Fitting a minibinder to a VOC domain-containing protein

This site on a VOC domain-containing protein mixes flexible methionines and broad aromatic rings with polar side chains and an exposed stretch of backbone. A binder has to cover the greasy surface while giving the polar groups partners to replace the water they lose. The structures and outcomes described here are all computed predictions, with no affinity measurements behind them.

The target sequence is: MKNVTVSWFEIPVQNMERAIAFYETVFDCKLHRQQMGEIDMAWFPWDEAGKGAGGSLVKNDEFYLPSADGVQIYFSSENVDTEIAKVGKAGGKVLSPKKEIAPDIGFMALFMDTEGNRISLHSNQ

The starting minibinder, 70 residues long, is: GYSDAEIEREFRRIAERNNSDLELEFINEEPFKMVFRFKDGSGKLEVESEKKYARNVFHAADSVLGVLQQ

The predicted pose of the binder on its target:
Amino acid sequence: MKNVTVSWFEIPVQNMERAIAFYETVFDCKLHRQQMGEIDMAWFPWDEAGKGAGGSLVKNDEFYLPSADGVQIYFSSENVDTEIAKVGKAGGKVLSPKKEIAPDIGFMALFMDTEGNRISLHSNQ
Amino acid sequence: GYSDAEIEREFRRIAERNNSDLELEFINEEPFKMVFRFKDGSGKLEVESEKKYARNVFHAADSVLGVLQQ
Repeated sequence: MKNVTVSWFEIPVQNMERAIAFYETVFDCKLHRQQMGEIDMAWFPWDEAGKGAGGSLVKNDEFYLPSADGVQIYFSSENVDTEIAKVGKAGGKVLSPKKEIAPDIGFMALFMDTEGNRISLHSNQ
Repeated sequence: GYSDAEIEREFRRIAERNNSDLELEFINEEPFKMVFRFKDGSGKLEVESEKKYARNVFHAADSVLGVLQQ
């Protein structure tokens, strides 16, 4: 059986400054702004040990379009209530508050970011 | 971190993986500069970044080079 994992994720944005402010508030972190030719990026903090996938907010109107109906990313959290409590004040919308998936699986929550992407959170408590 | 030699080697691998017709210019400074150039003159990707972000640049450049060839 082949193991399939994510090595890099990208979240399309229309307004990079607004999106950075949202994600920095929700995750209590700092993103690193980086231009890649004509494509504007902001990188999420990434463990130097290489655990999990790194990723980016990406703005380019030709190739990167936000969607509520597209691929769904689950961010890991210590407790999804921490992030969800900040979503509204950061300018997003809570779509599903914390709920248990199953006893051995943990908890999830859903939000819409400021760009119109649907984003998920997972925690073990 | 990555050493200077490791950074240049990974960018060479990225160029080879994406298109055999890519030319690579690495300017070993801090911040470093990297230019991937299509030999047919159709375009280029220029990157300037700090070496502590080299791992991010490896993935981001790979992604962008794929997009530029669509």

In the starting model, the binder's third strand runs beside target Q34, M36 and G37, and binder Y53 reaches from the following loop to target H32 and W43. The binder's second helix covers target W8, M36, I39, M41, W43 and W46, hydrogen-bonds to E10, and ends against F63 and Y64. Each step is compared with the parent sequence, meaning the best design so far, and its edits are carried forward only if the variant ranks better.

Step 1 makes H59K and V64I in the second helix, where H59 lies against target S7, W8 and W46, and V64 touches target I39. The variant scores above the parent sequence, and both edits are kept. K59 stays against the tryptophans and hydrogen-bonds to target S7, while I64 reaches target M36 and M41 as well as I39. Lysine offers a greasy stem with a polar tip, and isoleucine fills more space than valine, so either edit could be responsible.

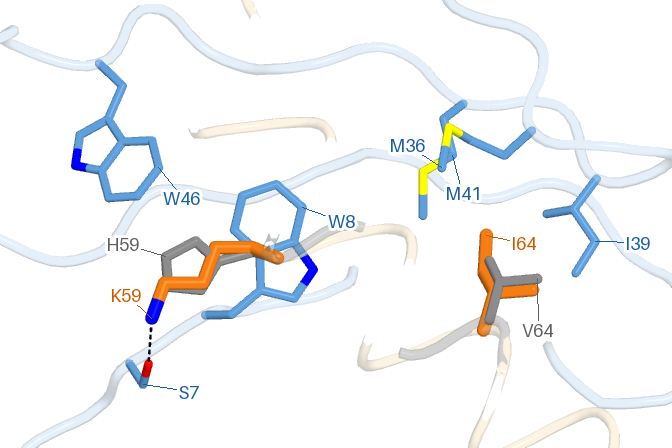
H59K and V64I beside target S7, W8, M36, I39, M41 and W46, with old side chains gray, new ones orange and target residues blue. These views use one predicted model apiece and draw its polar contacts as dashes; the text goes by what most predictions agree on, which may be fewer bonds.

Step 2 pairs S20T with V67L. Binder S20, in the first strand, has no lasting contact with the target, and V67, late in the second helix, now touches only target F63. The ranking is essentially unchanged, so neither edit is kept. L67 adds contact with target Y64, but a backbone hydrogen bond from binder G1 to target E48 disappears, and these changes may offset each other.

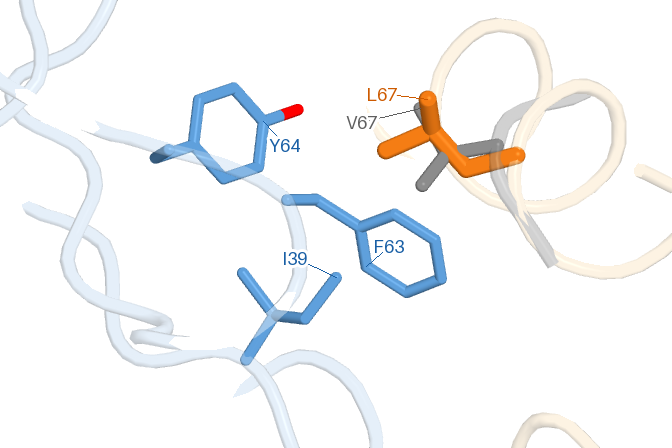
V67L with target I39, F63 and Y64.

Step 3 tries A61L and S63A in the second helix. A61 only grazes target M36, whereas S63 hydrogen-bonds to target E10. This variant is a poorer predicted binder. L61 meets M36 more fully and binder L68 gains target I39, but binder A60 loses M36 and I64 loses target M41. A63 merely brushes target W8, E10 and Y64. Removing the hydroxyl partner of a carboxylate is a plausible cost, as is a shift in packing around the larger leucine.

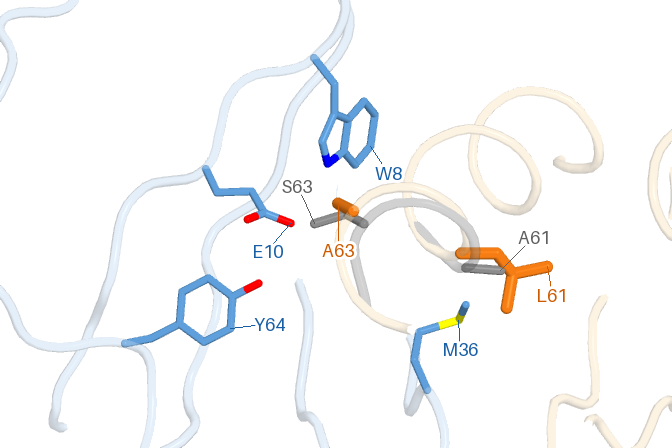
S63A and A61L with target W8, E10, M36 and Y64.

Step 4 combines Y53T and K59S. Binder Y53 hydrogen-bonds to target H32 and leans on H32 and W43, while K59 bonds to target S7 and lies along W8 and W46. The pair ranks far worse than the parent sequence. No reliable bound arrangement emerges, so new contacts cannot be described. Both replacements are much shorter and probably leave the target's rings less well covered.

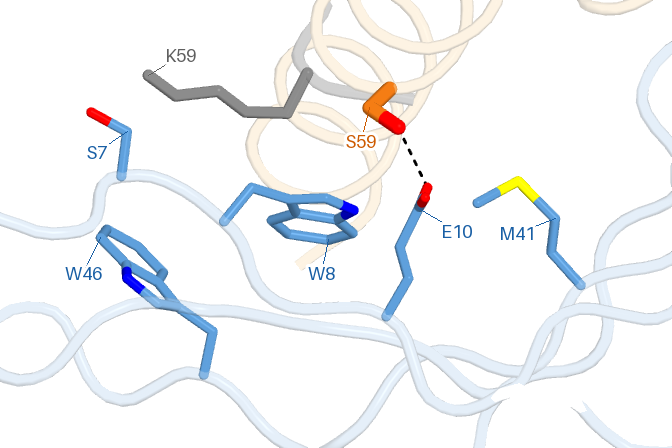
K59S with target S7, W8, E10, M41 and W46.

Step 5 introduces S3T, M34V and V67L. Binder S3, in a loop, and M34, in the second strand, make no consistent target contact, and V67 touches target F63. The result is a better predicted binder, and all three edits enter the parent sequence. L67 again spans target F63 and Y64, T3 and V34 remain outside the interface, and binder A60 loses contact with target W43. Wider aromatic coverage may help, but V67L brought no net gain alongside S20T, so it cannot simply take the credit.

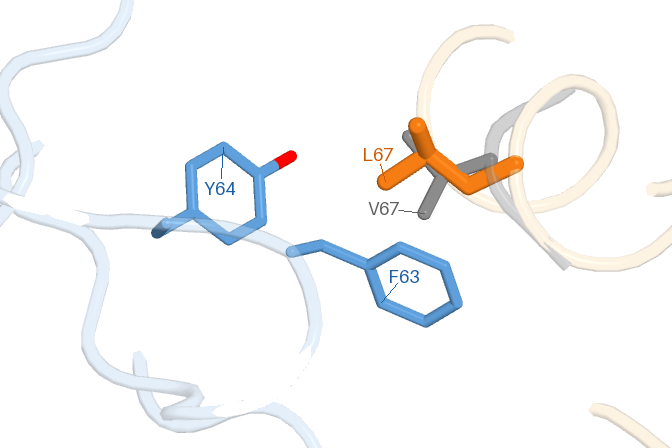
V67L with target F63 and Y64.

Step 6 makes Y53N and L67E, replacing the binder's tyrosine at target H32 and W43 and its leucine at target F63 and Y64. The variant scores below the parent sequence. N53 keeps the hydrogen bond to H32 and still touches W43, but E67 reaches only F63, and the bond from binder G1 to target E48 is lost. Asparagine offers less surface than tyrosine, and a carboxylate is a poor match for ring faces, so both edits may contribute.

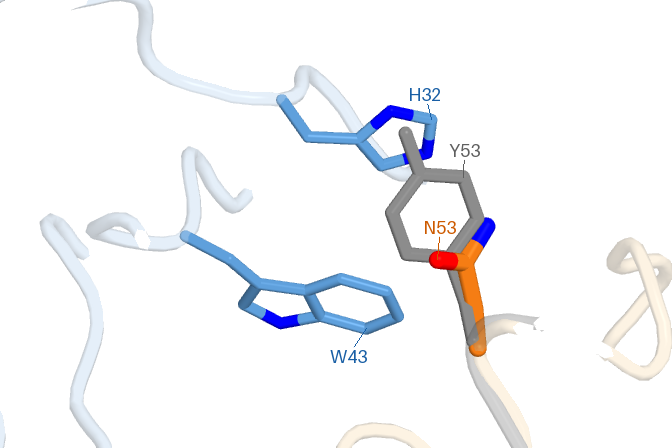
Y53N with target H32 and W43.

Step 7 brings P31E in the binder's second strand and G66P in its second helix. Neither original residue steadily touches the target. This design ranks better, and both edits are carried forward. The new residues also lack steady contacts, so the interface does not explain the gain. An effect on the binder's own shape is possible, since proline restricts the backbone and cannot donate a backbone hydrogen bond.

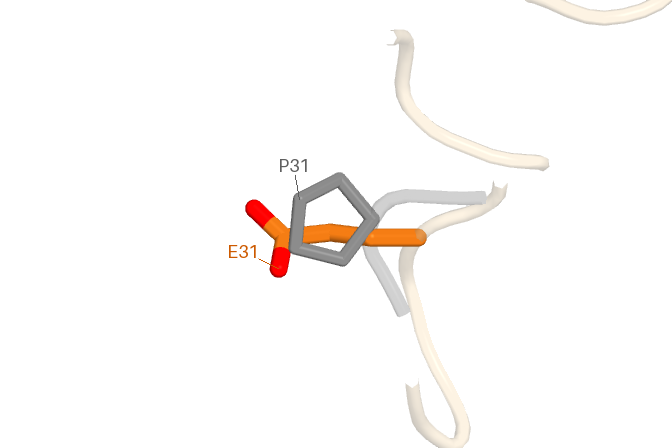
P31E, with no target residue near enough to draw.

Step 8 tests A60S and S63D. Binder A60 sits against target M36 and M41, and S63 hydrogen-bonds to target E10. The variant is predicted to bind far worse, and it cannot be placed on the target with confidence. Judging from the parent's geometry, serine would bring a hydroxyl into a greasy spot and aspartate would set a negative charge beside E10. Either could be disruptive.

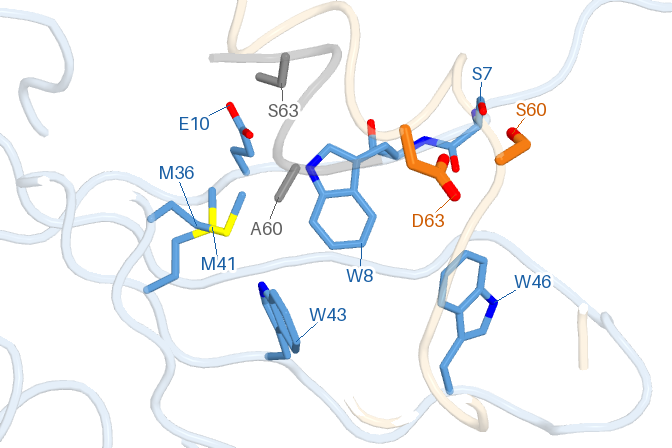
S63D and A60S overlaid on the parent's pose, with target S7, W8, E10, M36, M41, W43 and W46.

Step 9 joins S49T to Y53D. Binder S49, in the third strand, hydrogen-bonds to target Q34, and Y53 engages target H32 and W43. Together the edits rank worse. T49 preserves the bond to Q34, whereas D53 touches W43 but gives up H32, and binder N56 loses a contact with target W46. These losses make Y53D the likelier cause, although it is not tested alone.

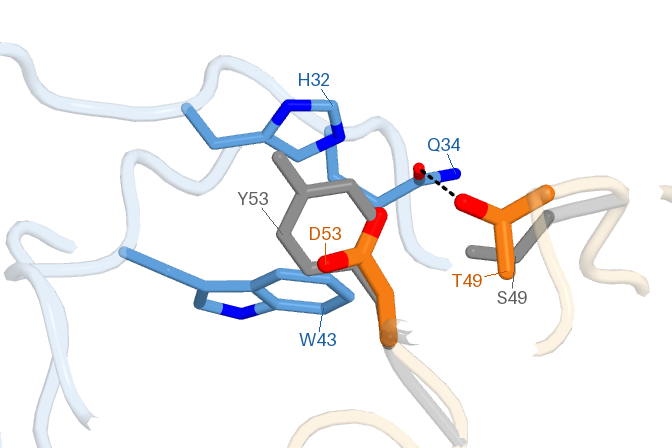
Y53D and S49T with target H32, Q34 and W43.

Step 10 makes E46K and L67T. Binder E46, in the third strand, pairs its backbone with that of target G37, and L67 covers target F63 and Y64. The design scores far below the parent sequence, and its position on the target is uncertain. Threonine is shorter and more polar than leucine and may suit the rings poorly. Lysine could in principle keep the backbone bond, but the charge reversal may carry its own cost.

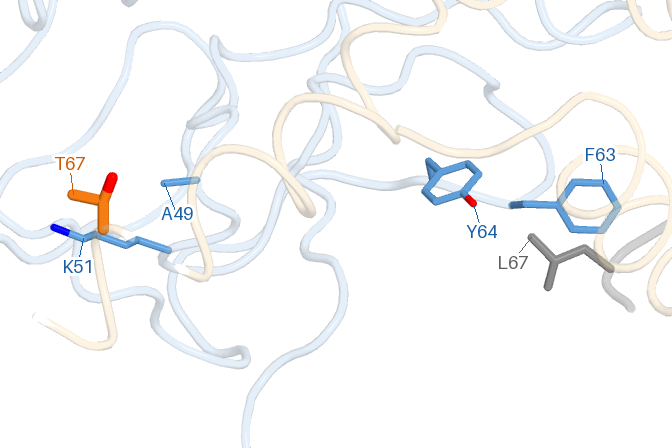
L67T overlaid on the parent's pose, with target A49, K51, F63 and Y64.

Step 11 combines L45M, V57W and L68M. Binder L45, in the third strand, touches target M36, while on the helix V57 meets target W43 and L68 skims target F63. This is a far poorer predicted binder. Yet W57 spreads over target Q34, M36, M41 and W43, M45 adds target G37, M68 rests on target I39 and F63, and binder F36 and L65 also reach M36. Meanwhile, the backbone hydrogen bonds from binder E46 and E48 to target G37 and Q34 vanish, and A60 loses M36. The added bulk may pry the strand away, at a cost that extra greasy contact does not repay.

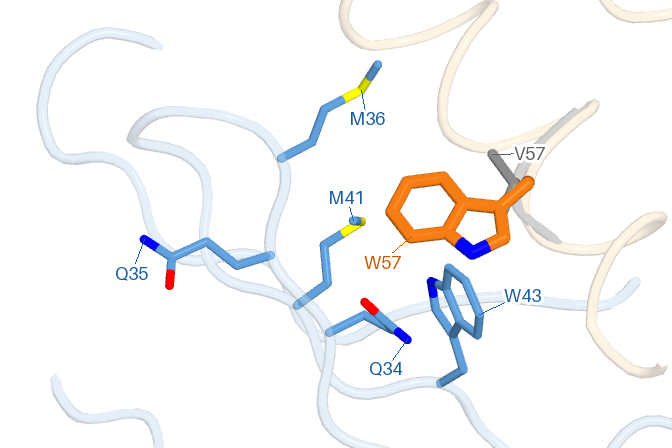
V57W with target Q34, Q35, M36, M41 and W43.

Step 12 edits neighbors on the helix with A60D and A61V. A60 nestles against target M36 and M41, and A61 lies at the fringe of M36. The variant ranks far worse and yields no trustworthy complex. Burying a charge against methionines is a likely problem, and valine, which is less comfortable in a helix than alanine, may add to it.

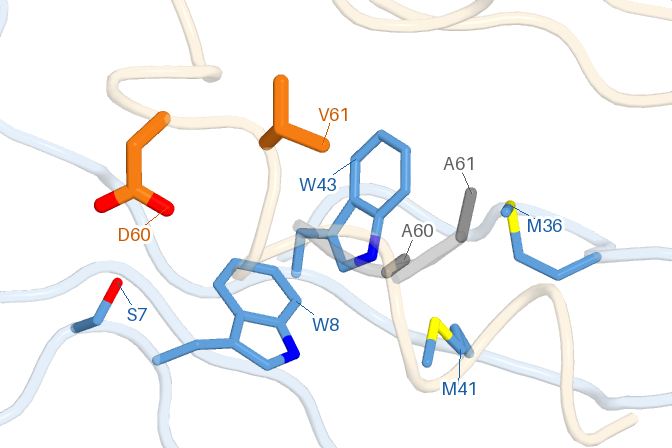
A60D and A61V overlaid on the parent's pose, with target S7, W8, M36, M41 and W43.

Step 13 tries V47L and R55Y. Binder V47 contacts target M36 from the third strand, and R55 contacts target W46 from the helix. The pair is predicted to bind worse. L47 still meets M36, Y55 touches target W46 and E48, and binder N56 gains target W8. However, N56 and K59 both lose W46, which suggests that the tyrosine disturbs how its neighbors share that ring. A cost from L47 remains possible.

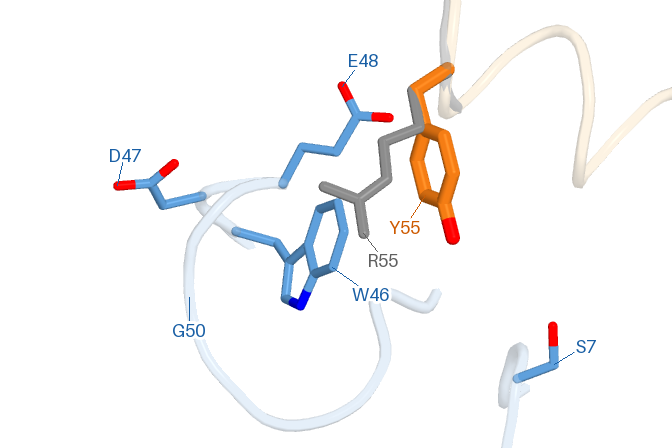
R55Y with target S7, W46, D47, E48 and G50.

Step 14 makes V47Y and L67V, at binder positions that touch target M36 and the target F63 and Y64 pair, respectively. The result scores far below the parent sequence, with no dependable binding geometry. Tyrosine may be too large for the space beside M36. Valine at 67 was tolerated in earlier parents, so suspicion falls mainly on V47Y.

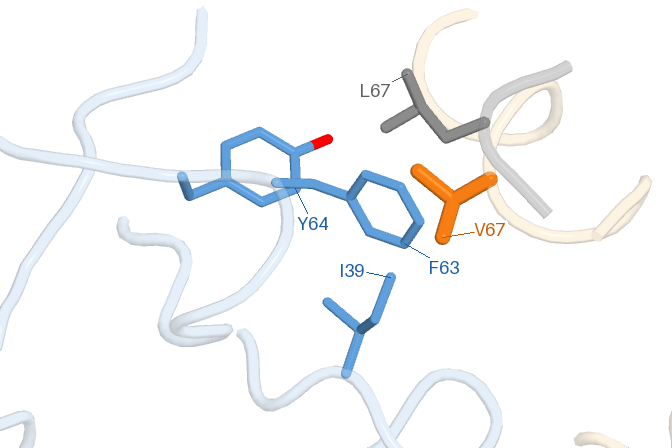
L67V overlaid on the parent's pose, with target I39, F63 and Y64.

Step 15 pairs L45F with A60I. Both original binder residues touch target M36, and A60 also touches target M41. The design ranks far worse. F45 contacts target M36 and G37, and I60 contacts target W8, M36, M41 and W43. Around them, binder V57 loses W43, I64 loses M36, and S63 loses its hydrogen bond to target E10. The pattern suggests that isoleucine acts as a wedge under the helix.

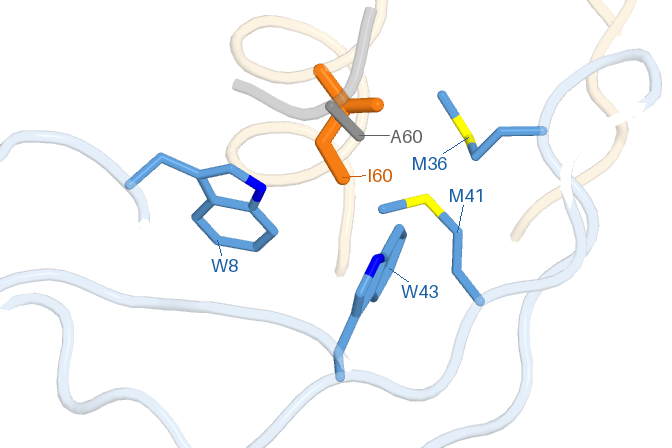
A60I with target W8, M36, M41 and W43.

Step 16 takes L45F with A61S. Binder L45 rests on target M36, which A61 touches only lightly. The variant scores about level with the parent sequence, which stays unchanged. F45 again reaches target M36 and G37, and S61 remains marginal. Phenylalanine therefore seems tolerated at 45, which strengthens the case against A60I in the previous step.

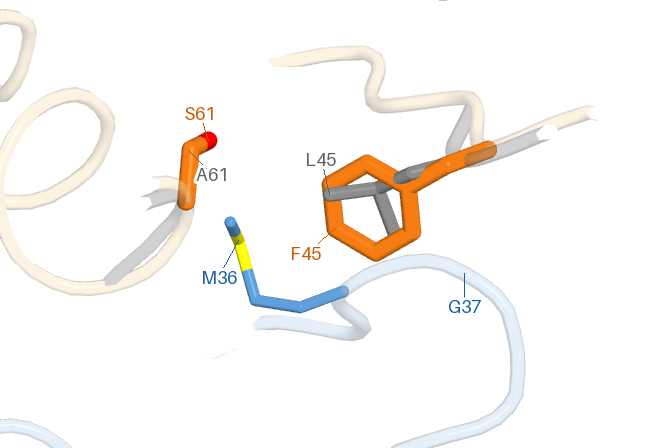
L45F and A61S with target M36 and G37.

Step 17 introduces E29D and N56K. Binder E29 lies in a loop without a regular target partner, and N56 sits on the helix against target W43 and W46. The variant is a poorer predicted binder. D29 stays out of the interface, K56 keeps both tryptophans and hydrogen-bonds to the backbone of target F44, and binder R55 gains a bond to the backbone of target E48. These contacts do not account for the decline.

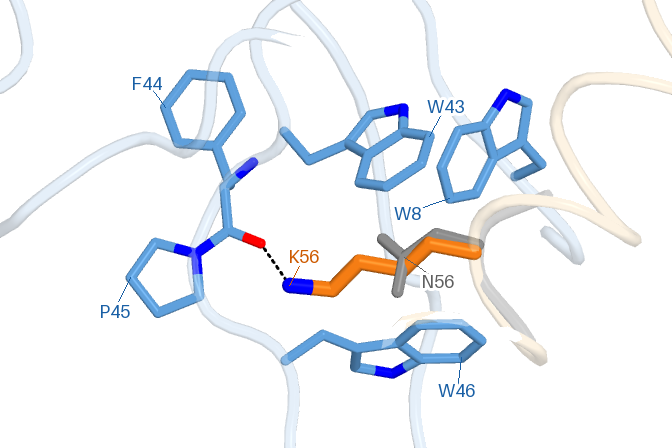
N56K with target W8, W43, F44, P45 and W46.

The best design overall comes from step 7 and carries S3T, P31E, M34V, H59K, V64I, G66P and V67L. It ranks far better than the starting design, and its interface is predicted with confidence.

Its sequence is: GYTDAEIEREFRRIAERNNSDLELEFINEEEFKVVFRFKDGSGKLEVESEKKYARNVFKAADSILPLLQQ

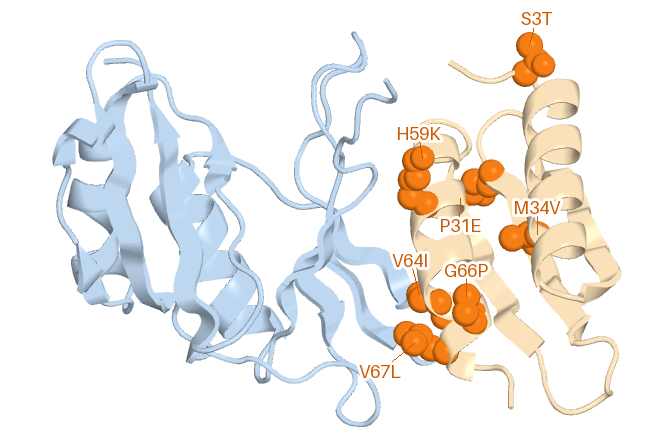
The final complex, with the target pale blue, the binder pale orange and side chains that differ from the start as orange spheres.

The predictions favor a binder whose third strand stays close to the target, with backbone hydrogen bonds from positions 46 and 48 to target G37 and Q34, and a small hydroxyl side chain at 49 for Q34. Around target M36, I39 and M41, they favor hydrophobic residues of fitting size: leucine or phenylalanine at binder position 45, valine at 47, alanine at 60 and isoleucine at 64. Serine at binder position 63 supplies the partner for target E10.

For the target's rings, the favored binder sets Y53 against H32 and W43, R55, N56 and V57 across W43 and W46, K59 along W8 and W46 with a bond to S7, and L67 over F63 and Y64. Because edits always came in groups, these individual preferences are inferences. The predictions argue against larger or polar residues at 60, alanine or aspartate at 63, short replacements at 53 and 59, polar residues at 67, and bulky rings at 47 and 57. Above all, they disfavor extra contact that comes at the expense of the hydrogen bonds holding the strand and helix in place.